# Shaping a Minibinder Against a Streptomyces CATRA-Associated Protein

The target comes from a Streptomyces CATRA-Associated Small Protein domain-containing protein: MNDDRWARAAEDALTVLELLPDMEATPQEWARVEQLLATAVETAADRRDAEALTAAIREVKDLTGAYHGPARLPEQPPQPPGPPVLDRIPKLVQKIGRLLPGSDA

The starting binder has 81 residues: MLSEELARRIRAAFEEFMRKLRAAGDDPARRRRAIKRFVRRIRRAFRESGEPPYSRYRRRRLAFNIIFDLIDLARRLLRRQ

Modelled complex:
Amino acid sequence: MNDDRWARAAEDALTVLELLPDMEATPQEWARVEQLLATAVETAADRRDAEALTAAIREVKDLTGAYHGPARLPEQPPQPPGPPVLDRIPKLVQKIGRLLPGSDA
Amino acid sequence: MLSEELARRIRAAFEEFMRKLRAAGDDPARRRRAIKRFVRRIRRAFRESGEPPYSRYRRRRLAFNIIFDLIDLARRLLRRQ
Repeated sequence: MNDDRWARAAEDALTVLELLPDMEATPQEWARVEQLLATAVETAADRRDAEALTAAIREVKDLTGAYHGPARLPEQPPQPPGPPVLDRIPKLVQKIGRLLPGSDA
Repeated sequence: MLSEELARRIRAAFEEFMRKLRAAGDDPARRRRAIKRFVRRIRRAFRESGEPPYSRYRRRRLAFNIIFDLIDLARRLLRRQ
């Protein structure tokens, strides 16, 4: 029953994770993204908690691509993600991807 | 505000994306390839238009906001069909 919610959350998470290397954000925003990946995203994936995963990924989207980001010029130049974010992406993609197909429809 | 030309390019990219996503069905690799092509087309349209006249940073963030919204829309439309 919750498998449909999980599948939708996981697919969205995989989409965002695969696009992160193509985005730019301030160093402070990337630090927050790293915290979200290391804690909220990983924990939600471990628990298969669709609502928690959706909320964590929404915050990542808000930090990196949301139209509602900082209205004023950033204090630091935006840059691509650094190693702390880049190194976490493949591990999370593998973890979340293993949970997608083969769930009982 | 987006120009009519930029809006037309975004719409054309979204229509191609819908066709490819529908054709991919449940194949995750084909779905991911369709998403990557869609993202490239939207980013190119914004880059080539120079619109809106924001900084490069703000234009890029607007483009990704639109990309995420349209991916969500496409998934909702295909689930309802």

The site combines acidic target residues (E11, D12, E18, D22, E24, E29), a hydrophobic patch (V16, L19, M23), and a loop running from A66 through P78. The binder meets it with helices 2 and 3. Every structure and outcome here is a computed prediction, with no binding measurements behind it.

Each design mutates the incumbent, the best binder so far. Residues belong to the binder unless identified as the target's.

## Design 1

Problem: What is your verdict on R56->Y, F64->I and F68->V: help, hindrance, or neither?

Solution: A large predicted hindrance. In the incumbent, F64 and F68 cover the target's hydrophobic patch, and R56 pairs with target E24. The mutant cannot be placed reliably. Its smaller side chains may underfill the patch, though no mutation is isolated.

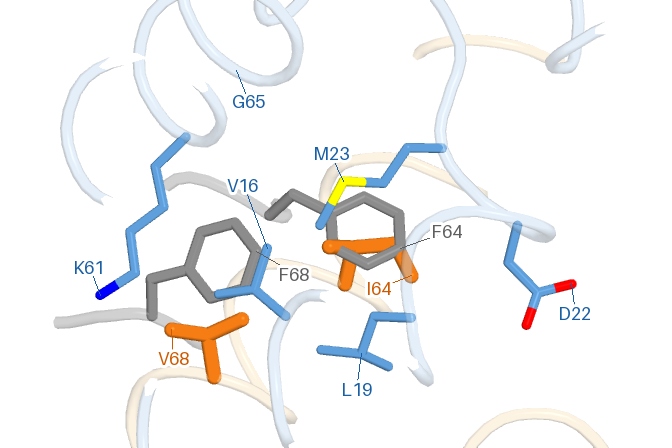
F68->V and F64->I near target V16, L19 and M23, with old side chains gray, new ones orange and target residues blue. Each close-up shows one of several predicted models, with close polar atoms joined by dashes; the text goes by what most predictions agree on, which may be fewer bonds.

## Design 2

Problem: Would you expect Y57->F to help the binder engage?

Solution: No, predicted engagement seems unaffected. The ring loses its hydrogen bond to target E29 and trades target P74 for E24 while keeping P78. The hydroxyl appears dispensable, but the incumbent stays.

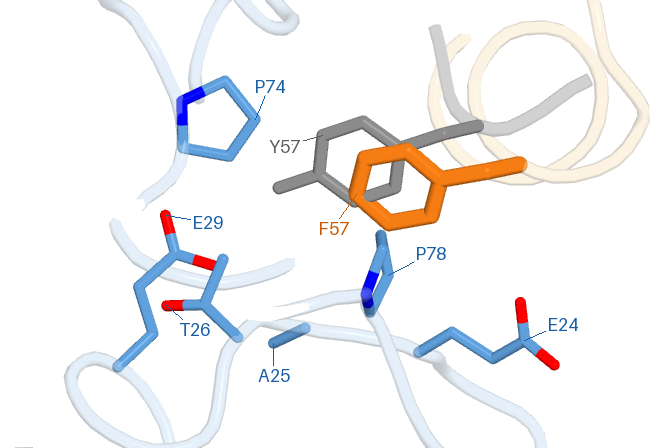
Y57->F near target E24, E29, P74 and P78.

## Design 3

Problem: How should F64->Y bind relative to the incumbent?

Solution: Binding is predicted to improve, and this becomes the incumbent. The helix 3 ring stays against target M23 and loses contact with target D22. Tyrosine could suit a hydrophobic patch with a polar rim, but the contacts do not explain the gain.

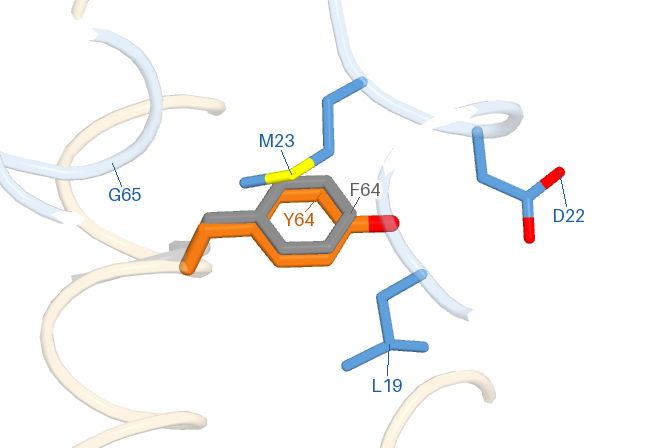
F64->Y near target L19, D22 and M23.

## Design 4

Problem: Is K36->R a help, a hindrance, or neither?

Solution: Neither, really, in the prediction, so it is set aside. On helix 2, lysine only grazes target E18, whereas arginine rests against it and forms a salt bridge. The cost of shedding water may cancel that attraction.

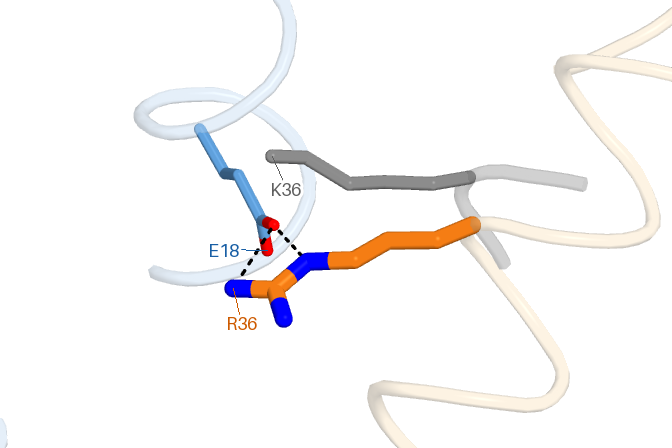
K36->R beside target E18.

## Design 5

Problem: Should A7->R, R58->Y and N65->S help engagement?

Solution: Yes, they are expected to help, and all are carried forward. R58 touches only target P70; Y58 lies along target Y67, G69, P70, R72 and L73, hydrogen bonding to the backbone of the last two. S65 makes a backbone hydrogen bond with target G65, which N65 only brushes in the incumbent. Y54 also gains target P70, while R7 on helix 1 has no lasting contact. A closer fit to the loop plausibly explains the joint gain.

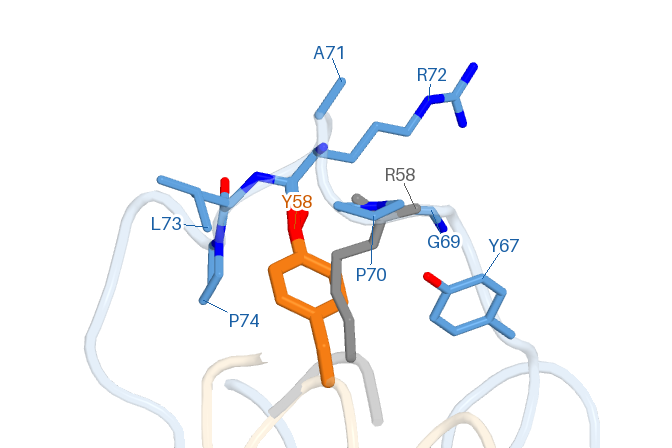
R58->Y near target Y67, P70, R72 and L73.

## Design 6

Problem: What binding outcome do you expect from Y58->F, R75->P and R79->Q?

Solution: Binding is predicted to be impaired. F58 loses the hydrogen bonds to the target loop. P75 gives up salt bridges to target E11 and D12 and a hydrogen bond to T15, and Q79 leaves target R8. Proline may also distort helix 3.

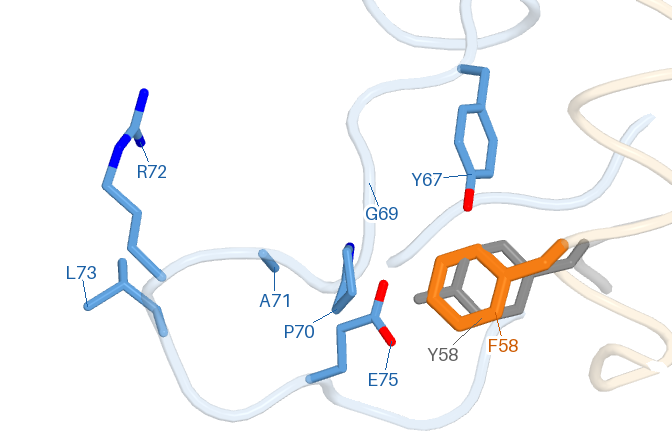
Y58->F near target Y67, P70, R72 and L73.

## Design 7

Problem: Could you give a verdict on R32->D, I35->L and Y57->R?

Solution: A major hindrance, as modelled. D32 turns a salt bridge with target E18 into a meeting of negative charges, a likely penalty. L35 still touches target T15, while R57 keeps target P78 but loses P74. Y58 also slips off target G69 and P70.

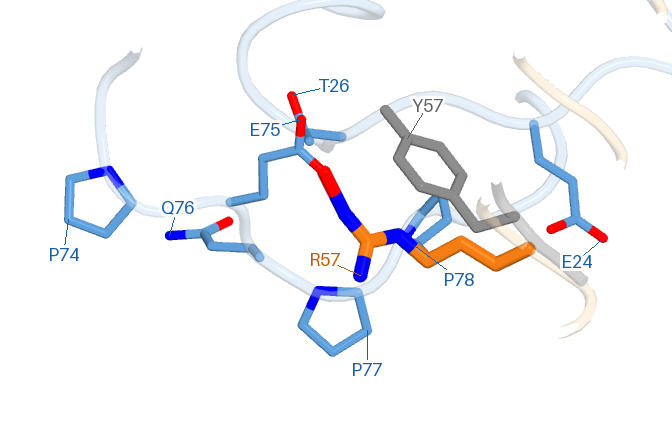
Y57->R near target E24, P74 and P78.

## Design 8

Problem: Would V39->F, R56->K and F68->A help the binder engage?

Solution: No, they are expected to hinder it severely, and no dependable bound arrangement emerges. In the incumbent, V39 meets target L19, F68 meets target M23, K61 and G65, and R56 merely skims target E24. Phenylalanine may crowd position 39 while alanine leaves a hollow at 68.

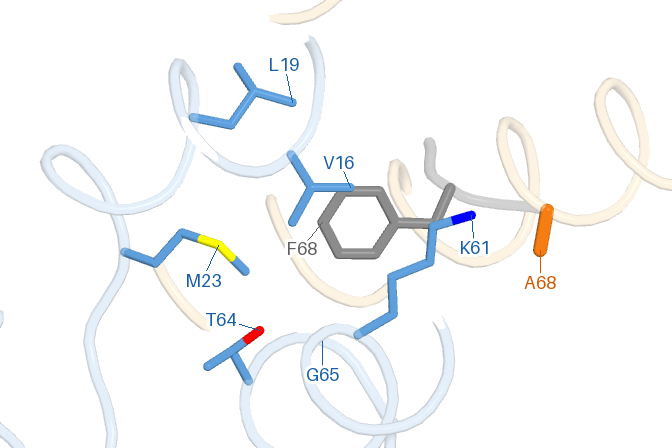
F68->A, overlaid on the earlier design's pose, near target L19, M23 and K61.

## Design 9

Problem: How should I35->F, Y64->K and Q81->L compare with the incumbent?

Solution: Predicted binding is greatly impaired, with a placement too uncertain to show new contacts. Lysine puts a charge where Y64 covers target M23, and phenylalanine adds bulk where I35 meets target T15. Either could hurt. The terminal Q81 has no stable contact to lose.

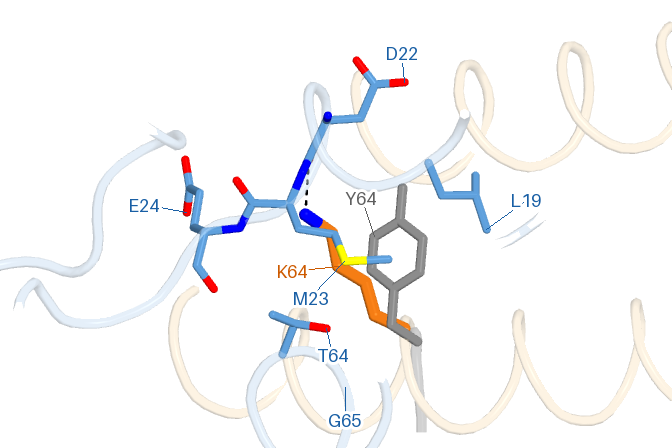
Y64->K near target L19, D22 and M23.

## Design 10

Problem: Help, hindrance, or neither: Y58->V, F68->M and R75->A?

Solution: A large computed hindrance. V58 retains only Y67 of the target loop, and A75 abandons target E11, D12 and T15. R60 also loses its hydrogen bond to target D22. M68 still reaches the hydrophobic patch, so the damage may lie mostly elsewhere.

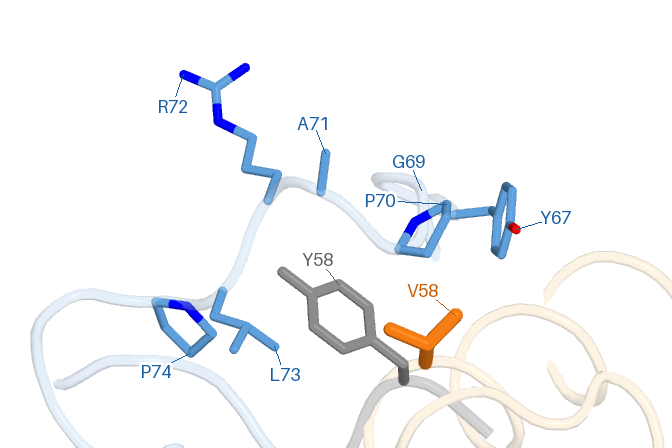
Y58->V near target Y67, P70 and R72.

## Design 11

Problem: Do you expect V39->I, Y57->M and R75->Y to aid engagement?

Solution: No, predicted engagement falls sharply. I39 keeps target L19, and M57 exchanges target P74 for E24. Y75 leans on target R8 instead of pairing with E11 and D12, while Y54 and Y58 lose target P70. Lost charge pairing and a looser loop fit may both contribute.

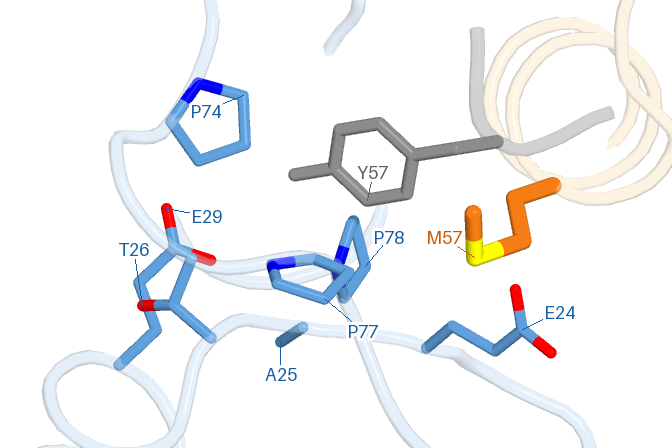
Y57->M near target E24, P74 and P78.

## Design 12

Problem: What is the expected outcome of Y58->H, R61->M and R79->Y?

Solution: Modelled binding is impaired. R61 pairs with target E29 and hydrogen bonds to target H68 and the backbone of L63 and A66. Methionine touches target T64, G65 and Y67 but cannot donate those bonds. H58 covers less of the loop, and Y79 stays against target R8.

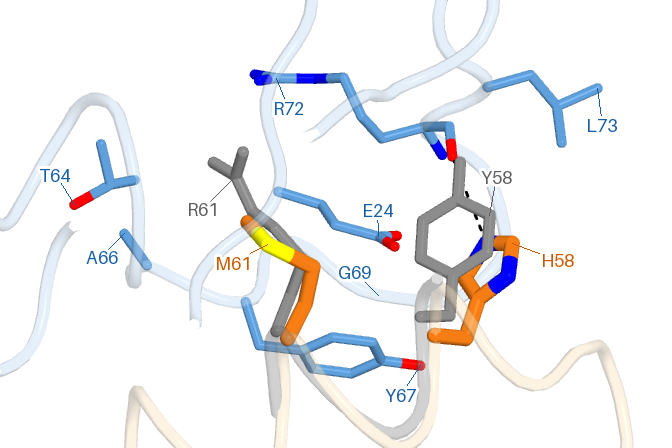
R61->M and Y58->H near target T64, A66, Y67 and R72.

## Design 13

Problem: What is your verdict on R56->K, Y57->W and R61->N?

Solution: A severe predicted hindrance. N61 keeps a hydrogen bond to target A66 but loses E29, L63 and H68, probably because it is short and uncharged. W57 holds only target P78, K56 has no persistent partner, and R60 releases target D22.

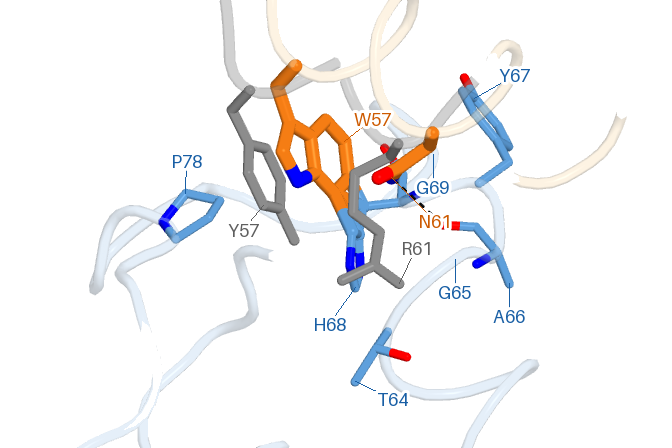
R61->N and Y57->W near target A66, H68 and P78.

## Design 14

Problem: Should Y58->V, R60->K and R79->D help engagement?

Solution: No, computed engagement is about the same, and the incumbent stays. V58 again keeps only target Y67. However, K60 preserves the bond to target D22 and adds a salt bridge to E24, while D79 turns repulsion from target R8 into attraction. R43 also pairs with target D22. These gains may offset the loss at the loop.

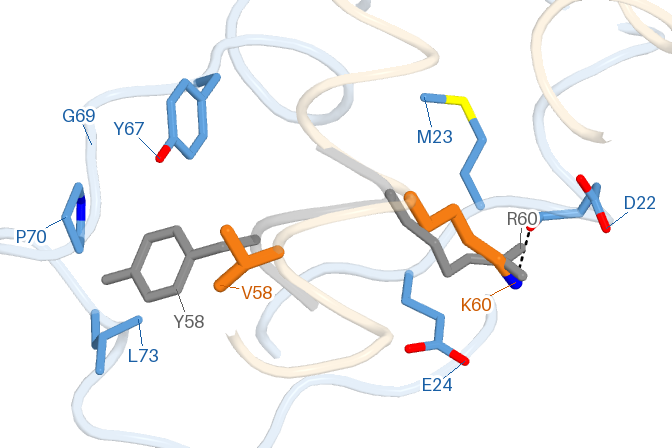
Y58->V and R60->K near target D22, E24 and Y67.

## Design 15

Problem: How should I35->V, K36->R and D69->E fare against the incumbent?

Solution: Predicted binding improves, and all are kept. R36 forms a salt bridge with target E18 as R32 loses its own. V35 draws back from target T15, and position 69 has no regular partner before or after. Since K36->R alone changes little in design 4, the contacts leave this gain unexplained.

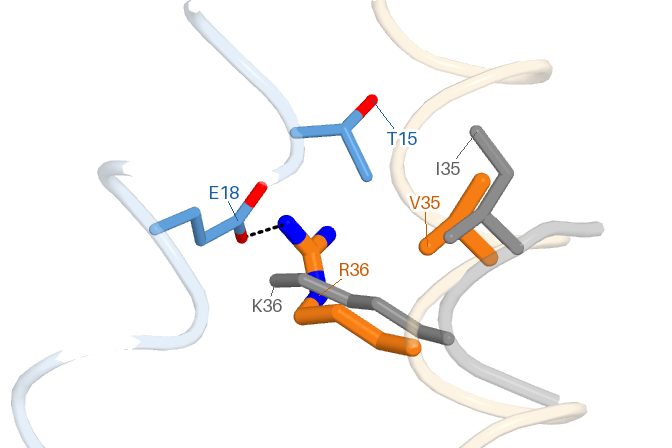
K36->R and I35->V near target T15 and E18.

## Design 16

Problem: Are R11->D, S49->A and R60->F a help, a hindrance, or neither?

Solution: A large hindrance, by prediction. F60 loses arginine's hydrogen bond to the target D22 backbone and its contact with target E24. R43 picks up that backbone, apparently without compensating. Positions 11 and 49 stay off the target, though they might affect the binder's fold.

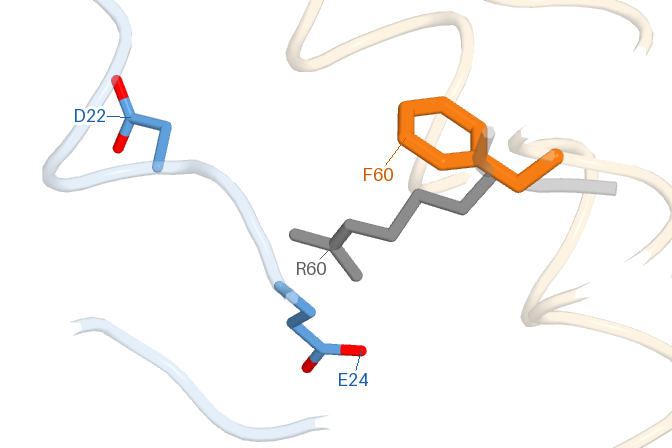
R60->F near target D22 and E24.

## What the target wants

The best binder is design 15, predicted to bind far better than the start: MLSEELRRRIRAAFEEFMRKLRAAGDDPARRRRAVRRFVRRIRRAFRESGEPPYSRYYRRRLAYSIIFELIDLARRLLRRQ

It carries A7->R, I35->V, K36->R, R58->Y, F64->Y, N65->S and D69->E.

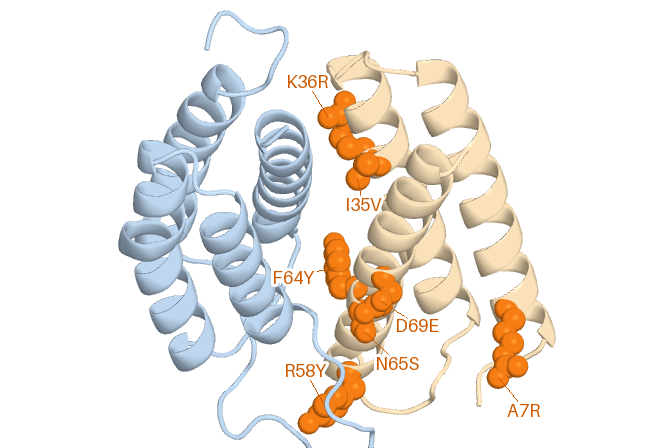
The final complex, with the target pale blue, the binder pale orange and side chains that differ from the start as orange spheres.

The predictions favor an interface carried by helix 3, although most preferences are inferred from grouped mutations. Aromatic Y64 and F68, supported by a compact V39, cover the hydrophobic patch. An aromatic ring at 57, tyrosine at 58 and serine at 65 suit the target loop and its approach, though charge pairs elsewhere may make up for losing Y58.

Around that core, they favor positive side chains facing the target's acids: arginine at 61 and 75, arginine or lysine at 60, and a helix 2 arginine beside target E18. They disfavor designs that shrink the aromatic core or put a charge in it, face target E18 with an acid, or strip the charged hydrogen bond donors from positions 60, 61 and 75.